Reworking a nanobody against SecB

The target was the protein-export protein SecB from Paramagnetospirillum magneticum.

Target sequence: MTDAQTPSEDLPQLQVNMQYIKDLSFEIPGAPHSFIEMQGKNPEIPIHVDVNVGNVGANAYEVVLHLKIEALLDGKALFILELAYAGVFTLNLPEEQIHPVLLIECPRLLFPFARNIVADMTRDGGLPPLLLQPLDFVELYRARAAEMNAQQGQA

Starting nanobody, numbered sequentially rather than by an antibody scheme: AVQLQASGGGFVQPGGSLRLSCAASGFTSSLNMMGWFRQAPGKEREFVSAIWWNEGYTYYADSVKGRFTISRDNSKNTVYLQMNSLRAEDTATYYCAAGKYASINPGYEDKYDYWGQGTQVTVSS

The two are predicted to dock like this:
């Protein structure tokens, strides 16, 4: 039995309308020699994370999770992976909740997919799959105002 | 394309006030964030303040928090920076910038797609 038409005020507080790879690049600058050089070694793998939001309609937002991963051995890049993974979200929330939902909840929902893409890309690139640890988006959200004074010129 | 015109700079004594304006024109419906940066002679350009264009959330560098206030007037496509209790170290060229995306990291220059020419602020006795 189909349900009666639901009034618009019963819309979910957060709806995922679509998800997609907005941009992806992957390179191994020193291949093929770098594969030999990295055997038996543990590169440093710094990960830079960013979250960007664009309004795309009434209560609809594109949230873009940016990951930049640069694996370093002795200061040289073994591989470089840049991913912009995005979703479009509709929010039906009180105004005070919109900002933290866009910057905490939405990227948290996107992260497992981005993590899998990173693992697949490194594996297909002939490397051990890189499995990112969970990110604390609450801490990321809180920390960014404090960092702006110390690191603005070093983006 | 978007064009940004910064204005309102000038000479002021320490402790004084100035209000900067940044008017946006062109394809402004694509904008989600506006910001202010400044560059003193011989120094790197640094973040001052930002505002999410549609939602109005604001961000400030610690060095200006409590003294500067960013605001917007969407009907005029204009962002303002009210600068109070000015100090000698606030002397700089102030640049407005605009981004197609609002960022969790508004202090990084690569988050802004459009830049104004700047307006000079000089705080001197």
């Amino acid at each position: 039995m189909t349900d009666a038409q639901t009034p618009s005020e019963d819309l979910p507080q957060l709806q995922v309308n679509m998800q997609y790879i907005k941009d992806l690049s992957f390179e191994i600058p020193g291949a093929p020699h770098s594969f030999i050089e990295m055997q038996g070694k543990n590169p440093e793998i710094p990960i830079h994370v960013d979250v960007n939001v664009g309004n795309v309609g009434a209560n609809a937002y594109e949230v873009v999770l940016h990951l930049k991963i640069e694996a370093l051995l002795d200061g040289k890049a073994l591989f470089i992976l840049e991913l912009a993974y995005a979703g479009v979200f509709t929010l039906n929330l009180p105004e005070e909740q919109i900002h933290p939902v866009l910057l905490i909840e939405c990227p948290r929902l996107l992260f497992p997919f981005a993590r899998n893409i990173v693992a697949d890309m490194t594996r297909d690139g002939g490397l051990p799959p890189l499995l990112l640890q969970p990110l604390d988006f609450v801490e990321l959200y809180r920390a960014r105002a404090a960092e702006m004074n110390a690191q603005q010129g070093q983006a | 394309a978007v064009q940004l015109q910064a204005s309102g700079g000038g000479f002021v004594q320490p402790g004084g006030s100035l209000r900067l304006s940044c008017a946006a024109s062109g394809f402004t419906s694509s904008l989600n964030m506006m910001g202010w940066f400044r560059q003193a002679p011989g120094k790197e350009r640094e973040f001052v303040s930002a505002i999410w264009w549609n939602e109005g959330y604001t961000y400030y560098a610690d060095s200006v928090k409590g003294r500067f206030t960013i605001s917007r007037d969407n009907s005029k496509n204009t962002v303002y920076l009210q600068m109070n209790s000015l100090r000698a170290e606030d002397t700089a060229t102030y640049y407005c910038a605009a981004g197609k995306y609002a960022s969790i990291n508004p202090g990084y220059e690569d988050k802004y797609d459009y830049w104004g020419q700047g307006t000079q602020v000089t705080v001197s006795s």

Every structure and binding outcome described here was predicted by computer, not measured.

The first mutant combined Y101F and S103H in the nanobody's CDR3 loop. Tyr101 had hydrogen-bonded to SecB's Lys22 and Glu62 and lain against its Asn52, Val53 and Gly54, while Ser103 had hydrogen-bonded to SecB's Asp50 and Asn52. The result was a large predicted loss. No reliable binding pose emerged, and either replacement could have been responsible.

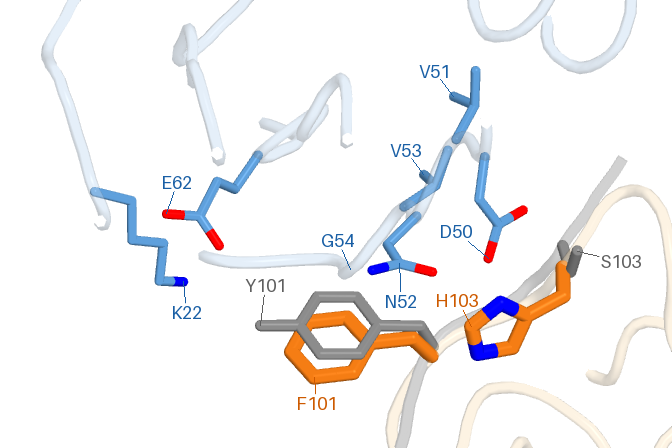
Y101F and S103H near SecB's Lys22, Asp50, Asn52 and Glu62, with old side chains gray, new ones orange and target residues blue. Each close-up shows one of several predicted models, with close polar atoms joined by dashes; the discussion ignores those that don't recur across predictions.

Y101L, made on the starting design, exchanged the same tyrosine's ring and hydroxyl for a branched hydrocarbon. The modelled interface deteriorated sharply. Leucine cannot hydrogen-bond to SecB's charged Lys22 and Glu62, which may be why the nanobody found no settled position.

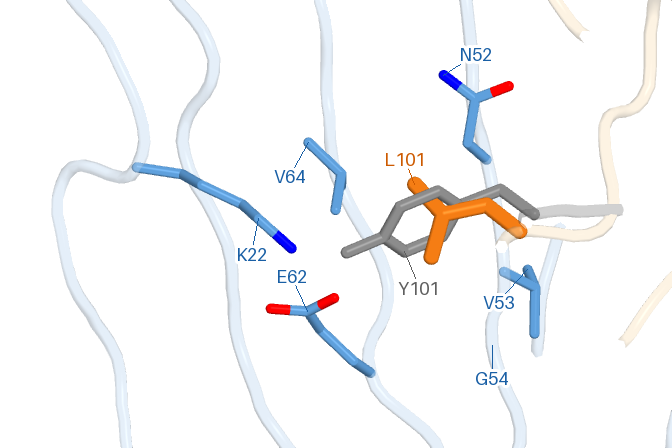
Y101L beside SecB's Lys22, Asn52 and Glu62.

Next came A102M with Y108N. The backbone of Ala102 had paired with that of SecB's Val53, and Tyr108 had rested on the target's Gln151. Predicted binding fell steeply, leaving no dependable pose. Methionine might have crowded the backbone pairing, though its effect could not be separated from the asparagine's.

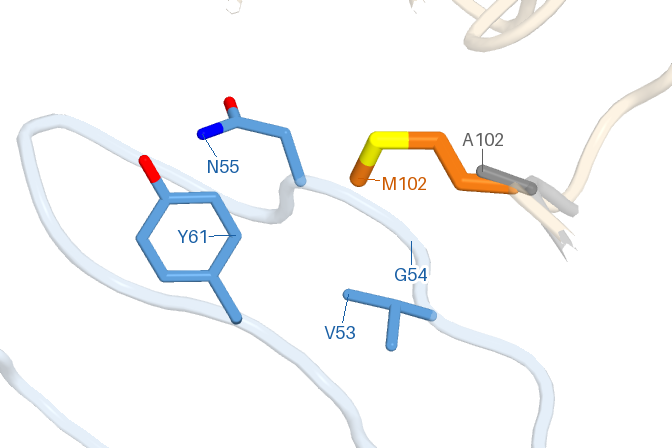
A102M near SecB's Val53, Gly54, Asn55 and Tyr61.

Y59F and Y101R altered two tyrosines. In CDR2, Tyr59 had hydrogen-bonded to SecB's His99 and touched its Met148, while Tyr101 had held the target's Lys22 and Glu62. A large predicted loss followed, with no trustworthy pose. Both hydroxyls were gone, and arginine may have been unwelcome beside the positively charged lysine.

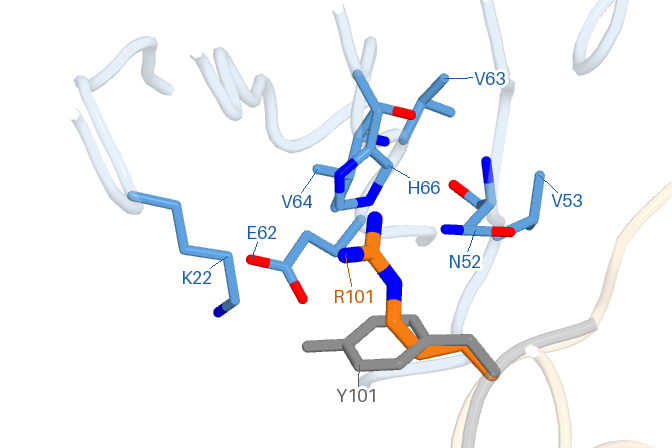
Y101R, laid onto the earlier design's pose, near SecB's Lys22, Asn52 and Glu62.

Y101F alone removed just the hydroxyl that had reached SecB's Lys22 and Glu62. The modelled interface deteriorated severely, and the nanobody could not be placed reliably. Since the ring remained, the hydrogen bonds were probably what mattered. This replacement could have sufficed to explain the first mutant's loss.

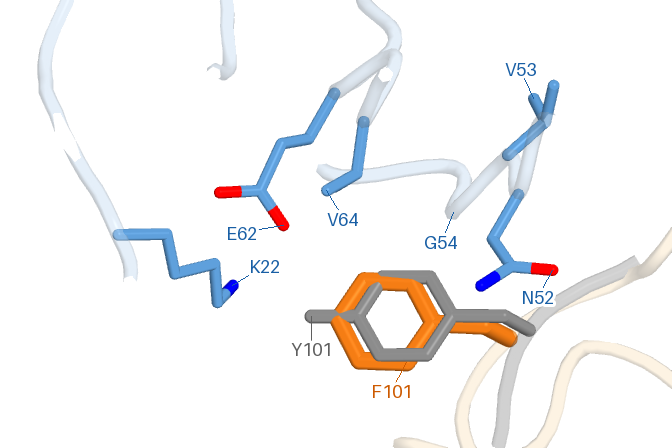
Y101F facing SecB's Lys22 and Glu62.

G99A and D110E changed two CDR3 residues that had no lasting contact with SecB. The pair gave a predicted loss and an uncertain pose. Contacts did not explain it, although glycine permits backbone shapes that alanine resists, so the loop's conformation may have suffered.

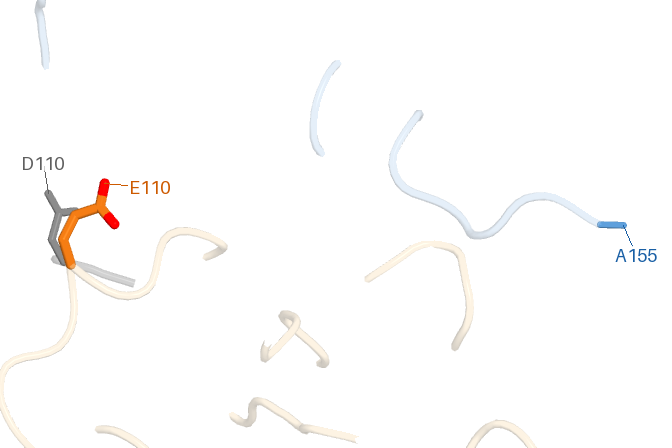
D110E with SecB's Ala155.

Y101A cut the tyrosine lying across SecB's strands down to a methyl group. The predicted loss was large, with no convincing pose. Alanine presumably gave up both the hydrogen bonds and the ring's packing.

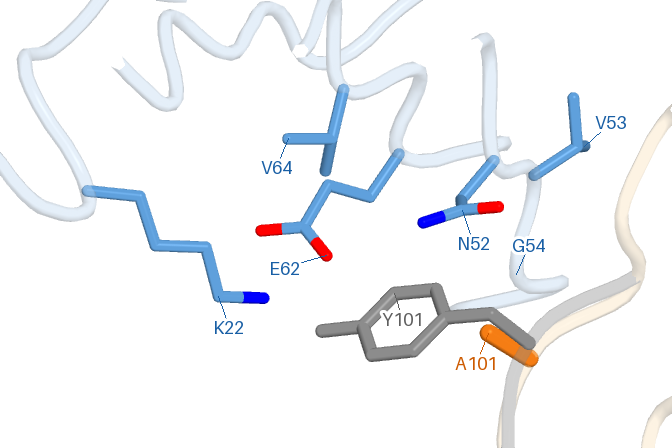
Y101A near SecB's Lys22, Asn52, Gly54 and Glu62.

A102L enlarged the residue whose backbone had paired with SecB's Val53. This time the modelled interface deteriorated greatly, and no clear pose remained. Like the methionine mutant, it suggested that closely paired backbones left little room for a bulky side chain.

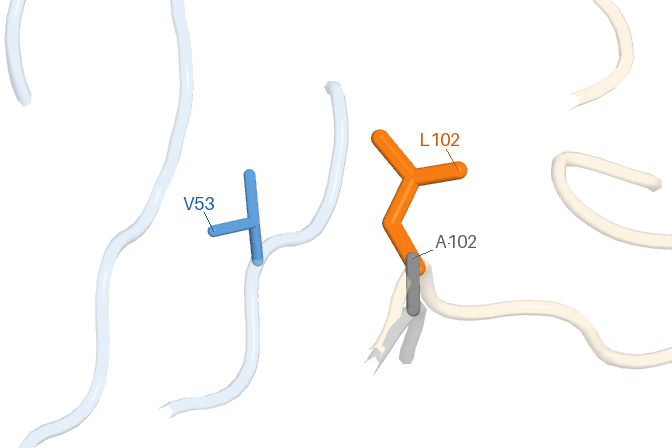
A102L next to SecB's Val53.

I104L moved a branch point in a CDR3 side chain. Ile104 had nestled among SecB's Asp50, Val51, Leu103, Leu140, Tyr141 and Arg144, also pairing with the backbone of that valine. A predicted loss resulted, and the pose became unreliable. The two side chains are alike in size and greasiness, so shape was the likely cause.

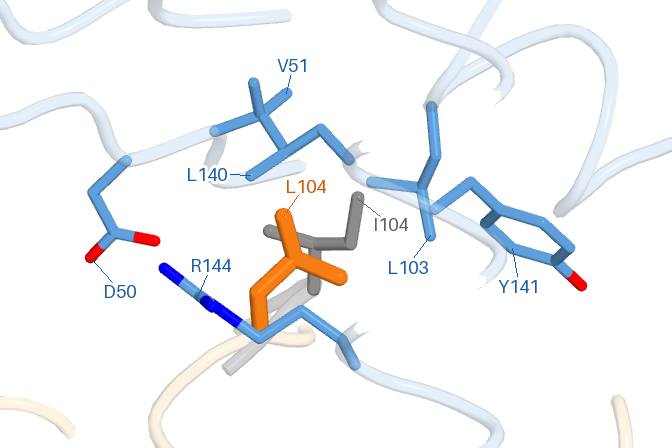
I104L among SecB's Val51, Leu103, Leu140 and Tyr141.

Y57Q and Y59H came together in CDR2. Tyr57 had leaned on SecB's His99 and hydrogen-bonded to the target backbone there and at Glu95, while Tyr59 had contacted SecB's His99 and Met148. The modelled interface deteriorated badly, yielding no credible pose. Smaller polar residues may have covered this helical surface poorly, but neither was tested alone.

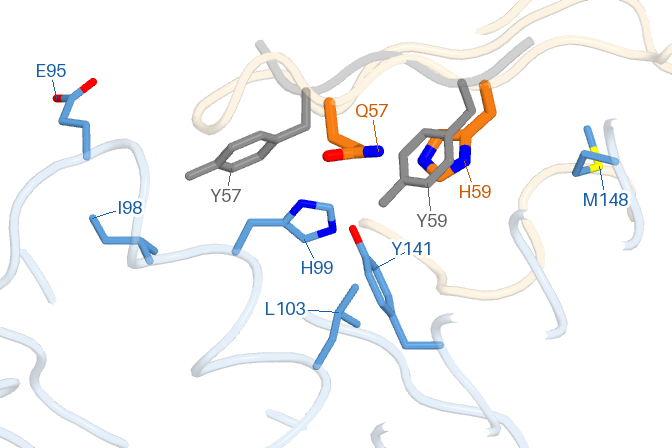
Y57Q and Y59H near SecB's Glu95, His99 and Met148.

Y108R, still on the starting design, put a positive charge where the tyrosine had touched SecB's Gln151. It brought a predicted gain and became the running best. Arg108 made no persistent target contact, so the contacts left the gain unexplained. A looser attraction to acidic residues on SecB was one possibility.

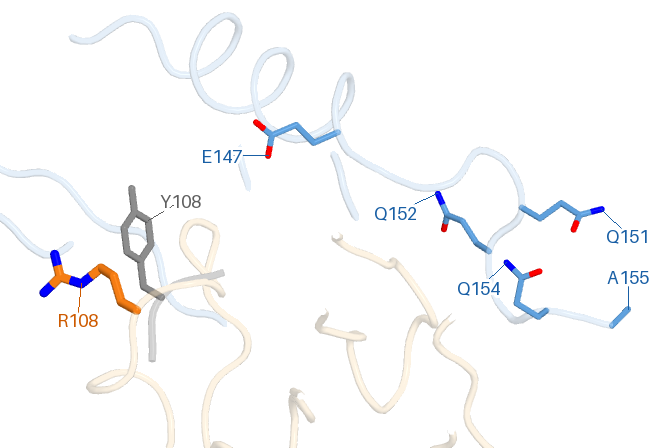
Y108R near SecB's Glu147, Gln151 and Gln152.

With Arg108 carried forward, S103F replaced a serine that now hydrogen-bonded to SecB's Asn52. The outcome was a large predicted loss without a settled pose. As with histidine earlier, a ring may have been too big so close to the target's strand.

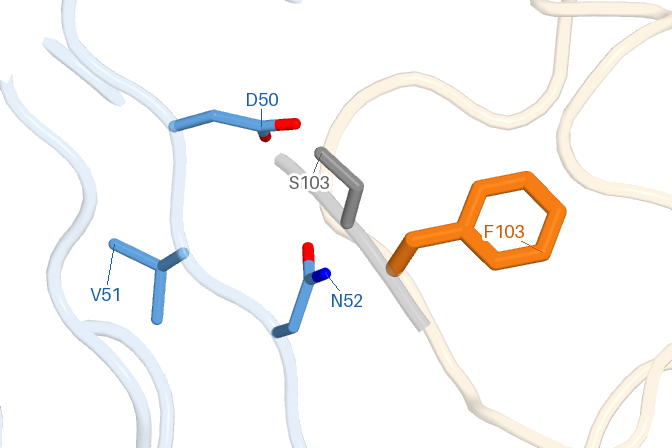
S103F beside SecB's Asp50, Val51 and Asn52.

K100R was paired with R108Y, which restored the original tyrosine. Neither Lys100 nor Arg108 had held a steady contact with SecB. Relative to the running best, the modelled interface deteriorated. Arg100 only grazed the target's Gly54, and Tyr108 found no lasting partner. Undoing the earlier gain was a plausible cause, though Arg100 might have contributed.

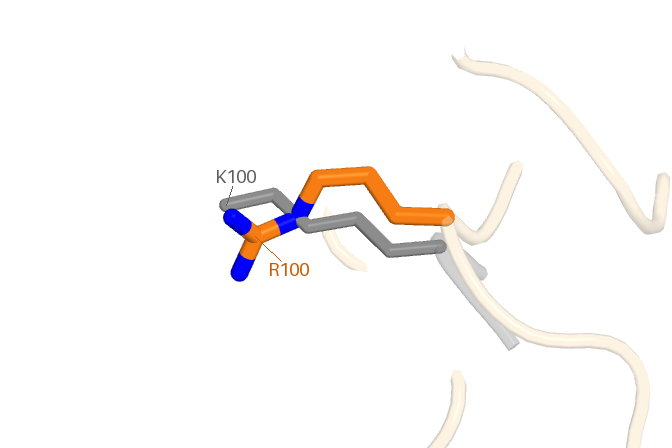
K100R, with no SecB residue close enough to be drawn.

In CDR1, N32Y replaced an asparagine that had sat against SecB's Gly54 and hydrogen-bonded to the backbone of its Asn55. This produced a predicted loss. Tyr32 spread over the target's Val53, Gly54, Asn55 and Tyr61 but lacked the hydrogen bond, so broader contact apparently did not repay the loss of a well-placed polar one.

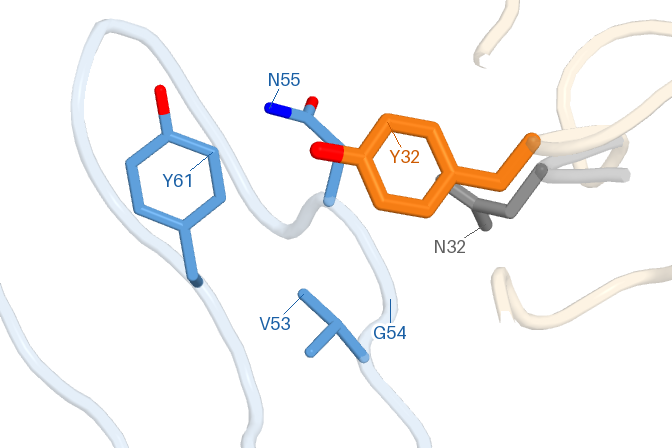
N32Y against SecB's Val53, Gly54, Asn55 and Tyr61.

Another mutant joined T58E in CDR2 with I104Y. Thr58 had made no steady target contact, while Ile104 had paired with the backbone of SecB's Val51 and touched its Val51, Leu103, Leu140 and Tyr141. The modelled interface improved, and both replacements entered the running best.

Tyr104 lay against SecB's Val51, Leu103, Tyr141 and Arg144, without the old backbone bond. Glu58 paired its backbone with the target's Gln151 and touched its Gly153. Nearby, the nanobody's Tyr59 gained contact with SecB's Ala150, and the backbone of nanobody Tyr60 bonded to the target's Met148 and Asn149. The gain may have come from an aromatic ring suiting the largely hydrophobic patch, from CDR2 lining up along SecB's C-terminal tail, or from both.

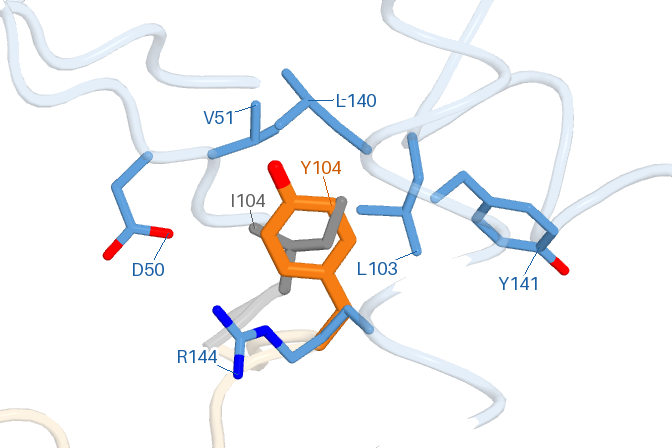
I104Y among SecB's Val51, Leu103, Tyr141 and Arg144.

On that background, N32V put a nonpolar side chain in place of the amide bonded to the backbone of SecB's Asn55. The predicted loss was large, and no reliable pose was found. Valine's side chain cannot form that hydrogen bond, a likely weakness shared with the tyrosine mutant, which had also lost it.

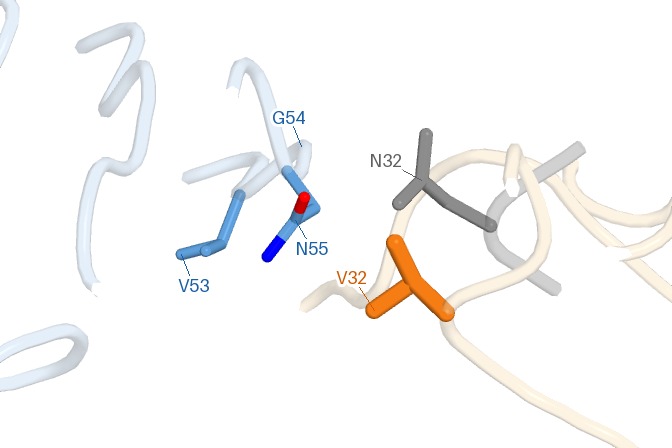
N32V near SecB's Val53, Gly54 and Asn55.

Y57L and Y59D revisited the CDR2 tyrosines. Tyr57 now rested on SecB's His99, Ala150, Gln151 and Gln152, and Tyr59 on its Met148 and Ala150. The modelled interface deteriorated sharply, with no dependable placement. The rings probably offered the tail a broad surface that leucine and a charged aspartate together could not match.

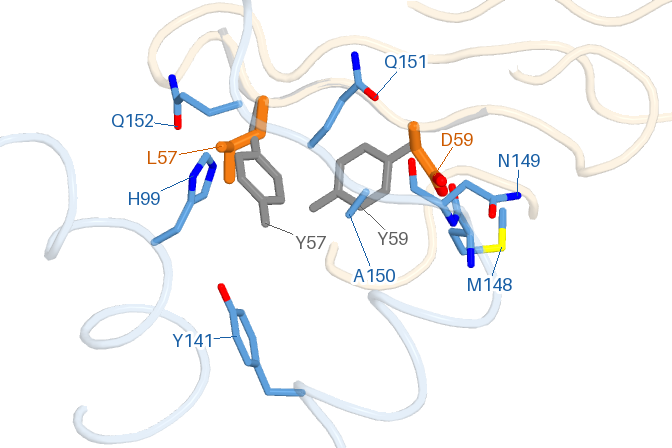
Y57L and Y59D, laid onto the earlier design's pose, near SecB's His99, Met148, Ala150 and Gln151.

N32Q kept the amide that had bonded to the backbone of SecB's Asn55 but extended its reach by one carbon. A large predicted loss followed, again without a clear pose. Taken with tyrosine and valine, this suggested that the position needed both the amide and asparagine's length.

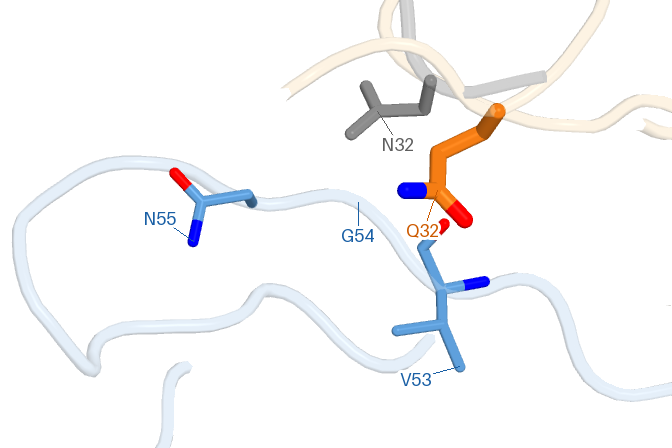
N32Q near SecB's Val53, Gly54 and Asn55.

The best design overall carried T58E, I104Y and Y108R. It showed a large predicted gain over the start, although its interface was modelled with only moderate confidence.

Final sequence: AVQLQASGGGFVQPGGSLRLSCAASGFTSSLNMMGWFRQAPGKEREFVSAIWWNEGYEYYADSVKGRFTISRDNSKNTVYLQMNSLRAEDTATYYCAAGKYASYNPGREDKYDYWGQGTQVTVSS

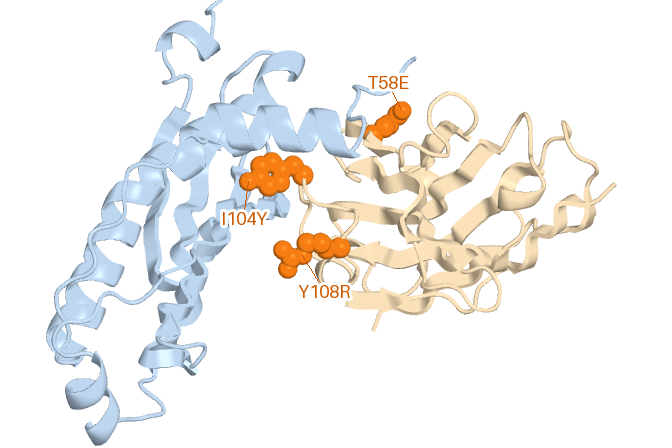
The whole final complex, with SecB pale blue, the nanobody pale orange and the side chains changed by T58E, I104Y and Y108R as orange spheres.

Along SecB's strands, the predictions favored a precise fit: binder Tyr101 with its hydroxyl reaching the target's Lys22 and Glu62, binder Asn32 bonded to the backbone of the target's Asn55, and small residues at binder positions 102 and 103. For the patch around SecB's Val51, Leu103 and Tyr141, they preferred isoleucine to leucine at binder position 104, and favored tyrosine there when accompanied by Glu58.

They also favored keeping the binder's Tyr57 and Tyr59 against SecB's His99 and tail, with the neighboring backbone pairing along that tail. Arginine was preferred at binder position 108, and in the final model it joined the binder's Lys111 in salt bridges to SecB's Asp50. The changes to avoid, by these predictions, were replacing the binder's Tyr101 or Asn32, adding bulk at its positions 102 or 103, giving up both Tyr57 and Tyr59, and combining G99A with D110E, even though neither original residue steadily touched the target.